A protein surface built from helices poses a mixed chemical problem: a partner must shield its nonpolar side chains from water without stranding the charged and polar groups between them. The site on flagellar protein FliT from Hydrogenovibrio was such a surface, and a 69-residue minibinder faced it with helices 1 and 2. All structures and binding effects described here were computed, not measured.

Target sequence: MDNQVVQCLHHSKLMLMHAENQEWEEFIELHPVWEDEIGKCFVGITPQEDAEALASILVELIADVDKIQGLIKSRMSEIENNFSRVIQQQKAMNSYLK

Starting binder: MSESEENRYDIFIARIAARFNDAFERLMNRVEENLNPDNPAIKELIEYYKERLDADRGQVERVKKLLEL

Predicted complex (target, then binder):
């Protein structure tokens, strides 16, 4: 089994745990390590070697990364909603002062 | 917590979100290059996530603009 893909899966699970617990500082610190591993995931893999086992690990990896993305998307939506409220308050004040 | 302090933290999260999406796309490209397209579960996942990444990147860029205001 390819150790680099397993390392990617391991760190993706840690990233997921941090996002789930809203530990964004730890998430940010781990992210560069995870990025580097993602870039190296398939270095040295022969395409025919253990294709079924590799596919199973990659489906799990992608599912974990998808969960992380969903948590980030939720945080982005929260920020957008907060700023929509502030912008509407500012527009109301500006209209009154005109 | 003040809104100004939350905005600084949120800027870091938004910048990481952009880098995360870039790395996720890189992962999808590597999977596509290295796996046999005969695996329908993998093919379906790749197509799904490639379509979704454009929308998610748009959201992150909107958030980054809001935080700079």
């Amino acid at each position: 089994m390819d150790n680099q893909v397993v390392q990617c899966l391991h760190h993706s699970k840690l990233m997921l745990m941090h996002a789930e617990n809203q530990e964004w500082e730890e998430f940010i610190e781990l992210h560069p390590v995870w990025e580097d591993e993602i870039g190296k995931c398939f270095v040295g893999i022969t395409p025919q070697e253990d294709a079924e086992a590799l596919a199973s690990i990659l489906v799990e990896l992608i599912a974990d990364v998808d969960k992380i993305q969903g948590l980030i998307k939720s945080r982005m939506s929260e920020i957008e909603n907060n700023f929509s409220r502030v912008i509407q308050q500012q527009k109301a004040m500006n209209s009154y002062l005109k | 917590m003040s809104e100004s302090e939350e905005n600084r933290y949120d800027i870091f999260i938004a910048r990481i979100a952009a880098r995360f999406n870039d790395a996720f796309e890189r992962l999808m490209n590597r999977v596509e290059e290295n796996l046999n397209p005969d695996n329908p579960a993998i093919k379906e996942l790749i197509e799904y996530y490639k379509e979704r990444l454009d929308a998610d990147r748009g959201q992150v860029e909107r958030v980054k603009k809001l935080l700079e205001l």

Each trial edited the parent sequence, meaning the best binder so far, and its edits were carried forward only if predicted binding improved.

The first trial examined Leu27Val with Gln59Lys, and the predicted result was a loss relative to the parent sequence. On binder helix 1, Leu27 had rested against target Ile38 and Leu61; the shorter valine kept Ile38 and met Phe42, but no longer reached Leu61. On helix 2, Lys59 replaced a hydrogen bond to target Glu80 with a salt bridge. Poorer nonpolar packing may have outweighed the new charge pair, though the edits were not tested separately.

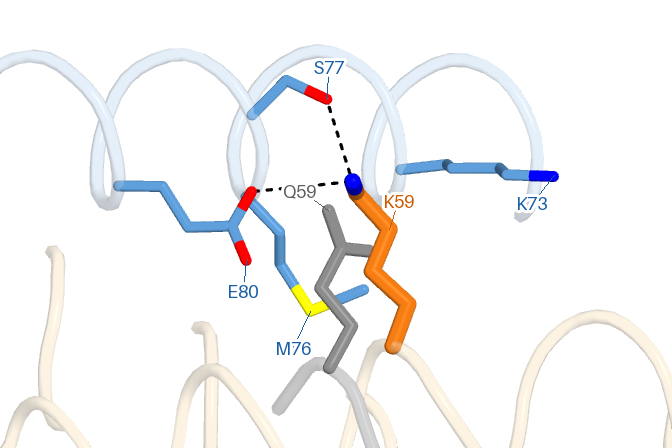
Gln59Lys beside target Lys73, Met76, Ser77 and Glu80, with the old side chain gray, the new one orange and target residues blue. Only one of the repeated predictions is pictured each time, with dashes for its possible hydrogen bonds; some don't hold up in repeat predictions, and the text doesn't count them.

After Arg52His and Leu67Lys, the binder was predicted to bind far more loosely. Both edits lay on helix 2. Histidine gave up arginine's salt bridge to target Asp66 and its hydrogen bond to Gln69. Leu67 had covered target Ile79 and Phe83, whereas lysine only grazed Ile79. A charged tip is a poor partner for a nonpolar patch, but either edit could have contributed.

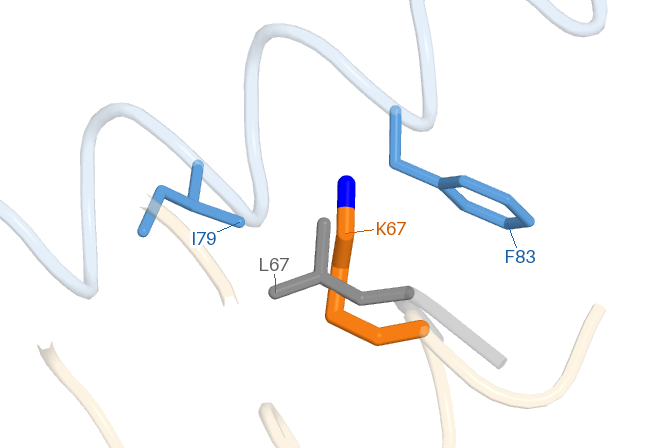
Leu67Lys beside target Ile79 and Phe83.

Swapped into the parent sequence, Ile13Phe and Arg30Glu boosted predicted binding. On helix 1, Ile13 had touched target Trp24 and Met76. The larger ring kept both and extended to Ile72, Arg75 and Ile79, while binder position 30 stayed against target Phe42 despite its reversed charge. Fuller packing by Phe13 was the likelier explanation, though it was not isolated. Both edits were carried forward.

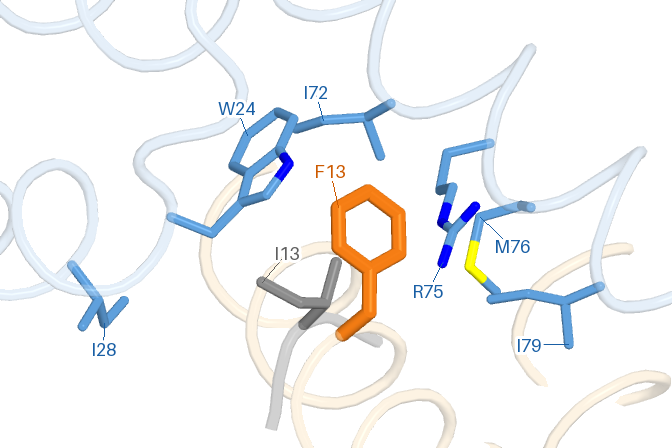
Ile13Phe among target Trp24, Ile28, Ile72, Arg75, Met76 and Ile79.

Asn7His, Arg52His, Arg62Lys and Leu66Ile, when placed in the parent sequence, left predicted binding about where it was. Neither histidine held a lasting contact. Lys62 preserved the salt bridge to target Glu80, and Ile66 stayed on target Phe83. Since Arg52His was tolerated here, Leu67Lys became the stronger suspect in the second trial, although the backgrounds differed.

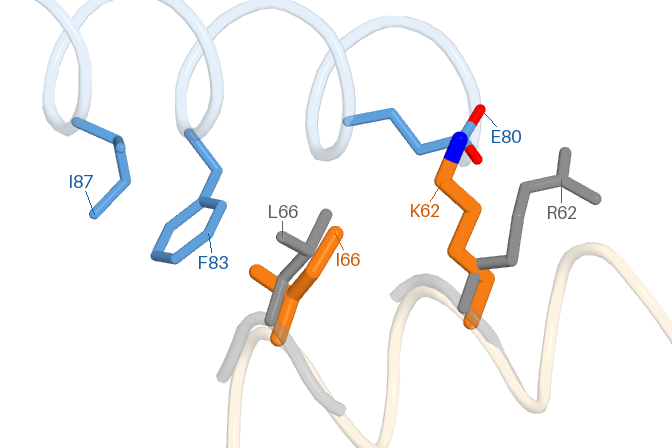
Leu66Ile and Arg62Lys near target Glu80, Phe83 and Ile87.

For the variant combining Tyr9Lys, Ile16Thr, Asp56Arg and Leu66Met, the computed result was a gain over the parent sequence. Asp56 on helix 2 had hydrogen-bonded to target Gln69. Arginine kept that bond and also engaged target Asp66, through a salt bridge and a hydrogen bond to its backbone. Lys9 lost tyrosine's contact with target Arg75, Thr16 traded target Trp24, Phe27 and Ile28 for His31, and Met66 kept leucine's partners. A long positive side chain near an acidic residue plausibly helped, but the credit belonged to the whole set, which was carried forward.

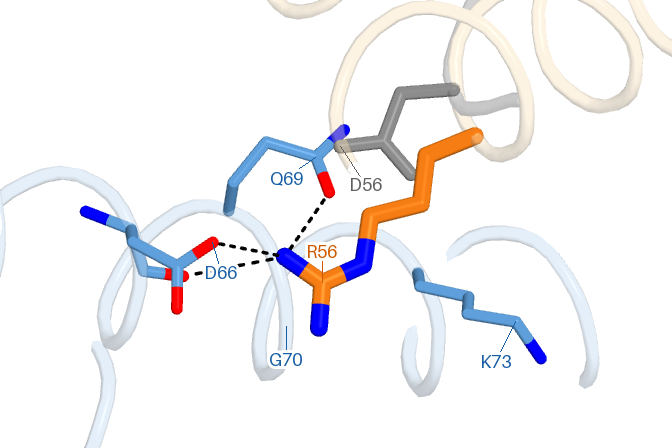
Asp56Arg near target Asp66, Gln69, Gly70 and Lys73, with the old binder laid onto the new pose.

After Thr16Leu, Phe24Tyr, Leu27Trp and Tyr49Gln, much looser binding was expected. Trp27 added target Leu58 and Ile62 to leucine's contacts, but neighbouring Tyr24 lost phenylalanine's hold on target Ile62 and Asp66. Leu16 moved from target His31 to Phe27 and Ile28, and Gln49 hydrogen-bonded to target Asp66 while leaving Ala63. Extra bulk along helix 1 may have disturbed a fit that was already close.

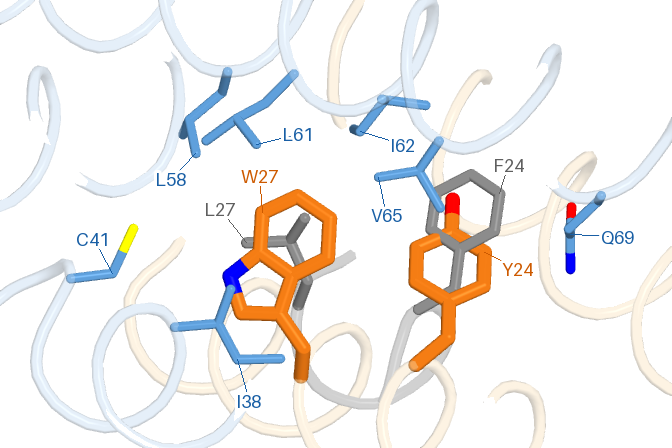
Leu27Trp and Phe24Tyr with target residues including Ile38, Leu58, Leu61, Ile62, Val65 and Gln69.

Introduced alone, Val31Ala did not appreciably alter predicted binding. Valine, late in helix 1, had lain against target Phe42, Leu58 and Ile62, while alanine only brushed Phe42 and Ile62. Binder Leu27 picked up target Ile62, perhaps compensating. Valine stayed in the parent sequence.

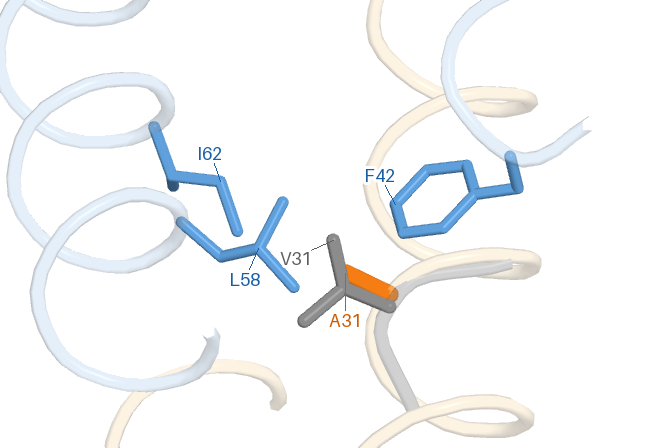
Val31Ala beside target Phe42, Leu58 and Ile62.

Leu27Phe, when placed in the parent sequence, shifted predicted binding very unfavorably. The ring retained target Ile38 and Leu61 and added Cys41, Phe42 and Leu58. However, binder Val31 lost target Leu58 and Ile62, and binder Phe24 lost target Asp66. This single edit suggested that a rigid ring suited the space less well than leucine and displaced its neighbours. Touching more residues did not mean fitting better.

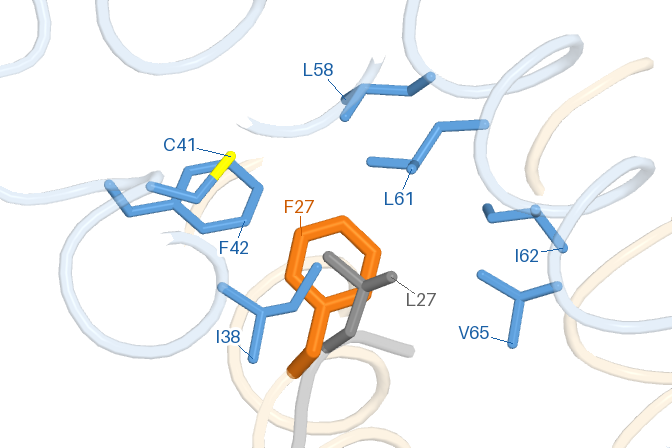
Leu27Phe among target Ile38, Cys41, Phe42, Leu58, Leu61, Ile62 and Val65.

The next trial examined Asn7His, Met28Arg, Asn34Asp and Leu45Pro, and the prediction was a large loss relative to the parent sequence. His7 settled on target Phe83, but Arg28 and Asp34 gave up contacts with target Ile62 and Phe42, respectively. Pro45 still touched target Val59. Charges facing nonpolar surface could have been costly, as could a proline in helix 2, since proline lacks the backbone hydrogen used in helical hydrogen bonds.

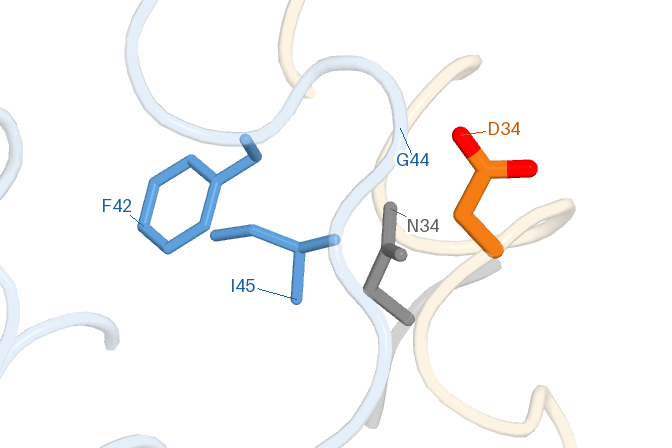
Asn34Asp near target Phe42, Gly44 and Ile45.

After Ala23Ile, Leu27Arg, Val31Phe and Arg56Lys, the modelled binder held on far more loosely. Arg27 lost target Leu61 and brought a charge alongside Ile38 and Phe42. Ile23 and Phe31 added bulk to the same face of helix 1. Lys56 kept both polar links to target Asp66 but lost the hydrogen bond to Gln69. Position 27 was a reasonable suspect, given its earlier sensitivity, without being the only one.

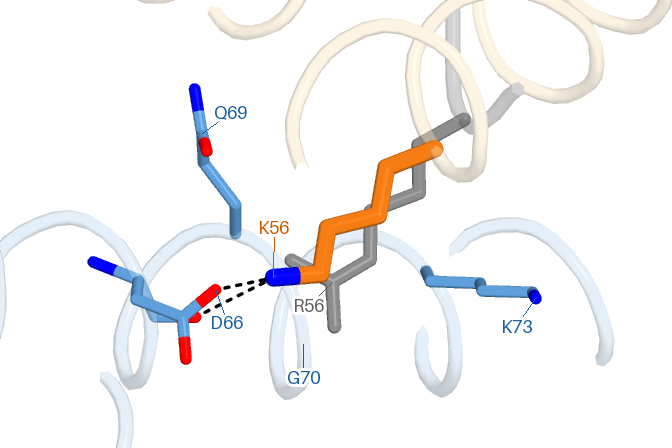
Arg56Lys beside target Asp66, Gln69, Gly70 and Lys73.

Swapped into the parent sequence, Arg19Glu made essentially no difference to predicted binding and was not kept. The edit replaced a salt bridge from helix 1 to target Glu35 with neighbouring negative charges, while adding contact with target His31. The contacts did not readily explain this tolerance, though water can screen charges at the edge of an interface.

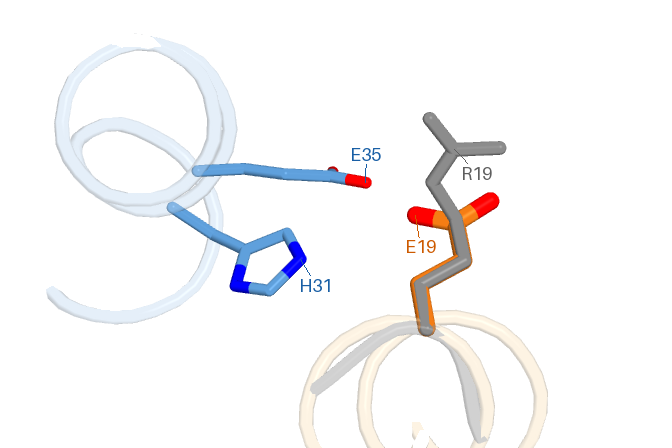
Arg19Glu beside target His31 and Glu35.

Phe20Trp and Leu45Asp together shifted computed binding unfavorably. In the middle of helix 1, tryptophan touched the same target residues as phenylalanine, including Phe27, Trp34, Val65, Ile68 and Ile72, while binder Phe24 and Met28 both lost target Ile62. Asp45 abandoned leucine's contact with target Val59. Crowding by the larger ring, loss of a nonpolar contact, or both could have been responsible.

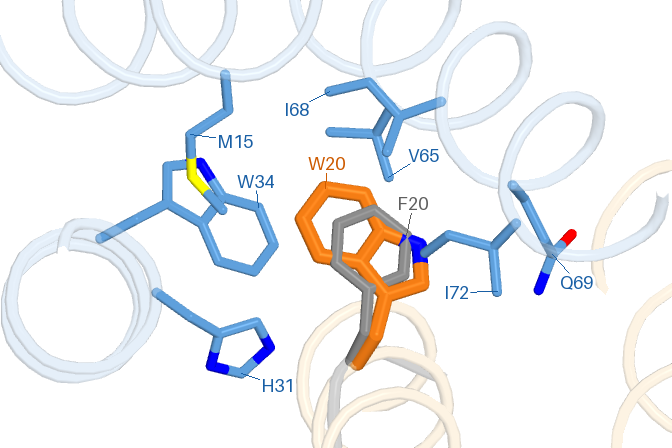
Phe20Trp among target Met15, His31, Trp34, Val65, Ile68, Gln69 and Ile72.

For the Glu30Asp variant, the predicted result was parity with the parent sequence. The shorter acid still leaned on target Phe42, as arginine and glutamate had, suggesting that this contact demanded no particular side-chain length. Glu30 was retained.

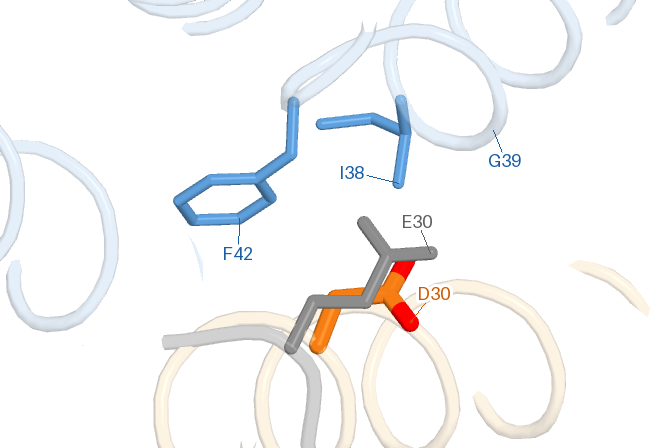
Glu30Asp near target Ile38, Gly39 and Phe42.

After Gln59Thr, the binder was predicted to bind tighter. Glutamine had hydrogen-bonded to target Ser77 and the Lys73 backbone and touched Lys73 and Met76; threonine merely rested against Lys73. Those local losses did not explain the gain. Elsewhere on helix 2, however, binder Arg52, Leu53 and Arg56 gained packing against target Asp66, Gln69 and Gly70, respectively, so the smaller residue may have let the helix settle better. The edit was carried forward.

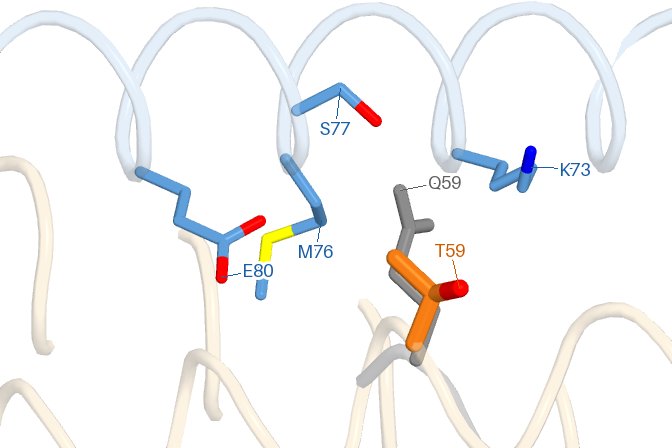
Gln59Thr beside target Lys73, Met76, Ser77 and Glu80.

Introduced into this parent sequence, Arg19Leu and Phe20Leu impaired predicted binding. Leu19 lost the salt bridge to target Glu35. Leu20 kept target Phe27, His31 and Trp34 but fell short of Val65, Ile68, Gln69 and Ile72. Because losing that bridge had been tolerated with Arg19Glu, the reduced reach at position 20 was the more probable cause.

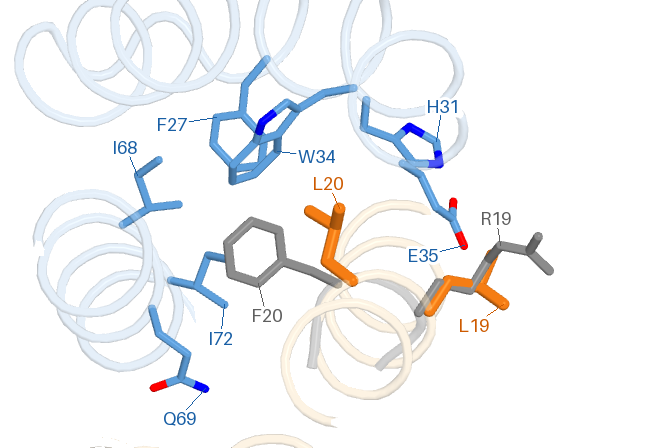
Phe20Leu and Arg19Leu with target Phe27, His31, Trp34, Glu35, Ile68, Gln69 and Ile72.

Asp10Tyr, Phe13Glu, Phe20Val and Arg52Phe, when placed in the parent sequence, shifted predicted binding sharply for the worse. Glu13 formed a salt bridge with target Arg75 but kept only Trp24 from the ring's packing, and Val20 reached just target His31 and Trp34. Tyr10 and Phe52 gave up salt bridges to target Arg75 and Asp66, respectively. The binder also moved on the target, consistent with losing aromatic anchors, although no single edit could be blamed.

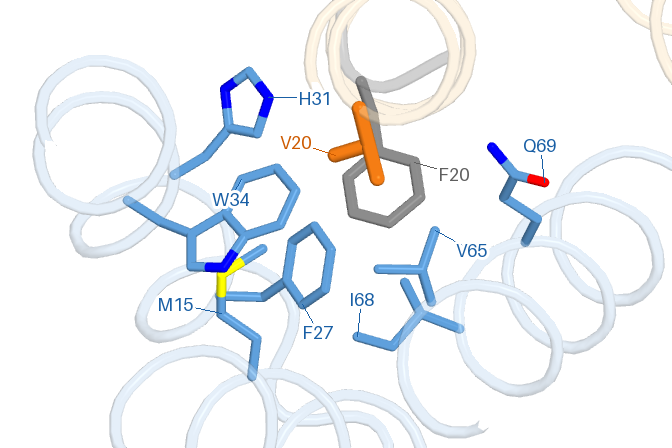
Phe20Val among target Met15, Phe27, His31, Trp34, Val65, Ile68 and Gln69.

The best design overall carried Tyr9Lys, Ile13Phe, Ile16Thr, Arg30Glu, Asp56Arg, Gln59Thr and Leu66Met. It was predicted to bind far better than the starting binder, and its interface was modelled with confidence.

Final binder: MSESEENRKDIFFARTAARFNDAFERLMNEVEENLNPDNPAIKELIEYYKERLDARRGTVERVKKMLEL

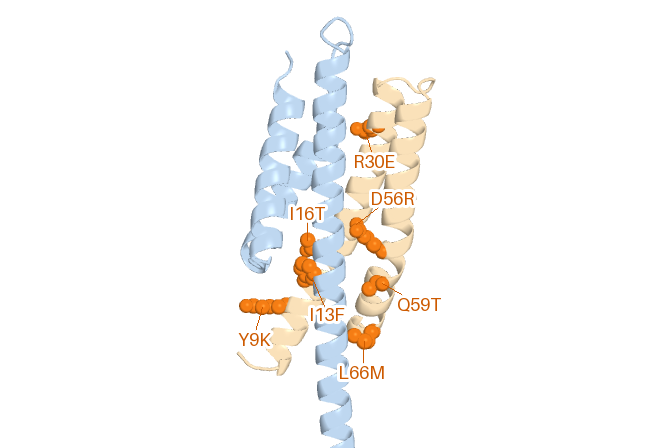
The final complex, with the target pale blue, the binder pale orange and side chains that differ from the start as orange spheres.

On binder helix 1, the predictions favored nonpolar side chains of well-matched size: phenylalanine at 13 against target Trp24, Met76 and Ile79, phenylalanine at 20 spanning from target Trp34 to Ile68, and leucine at 27 against target Ile38 and Leu61, with binder Phe24 packed between the latter two positions. Every variant that replaced Phe20 or Leu27 fared worse, although only Leu27Phe was tested alone. Binder positions 19, 30 and 31 each tolerated a single edit.

On helix 2, the predictions favored arginine at 56 facing target Asp66 and Gln69, a compact threonine at 59, and leucine at 67 over target Ile79 and Phe83, with only the threonine's benefit shown in isolation. They argued against an aromatic ring at 27 and, less directly, against shrinking the rings at 13 and 20, placing proline in helix 2, or turning charges toward the target's nonpolar patches from positions 27, 28, 45 and 67.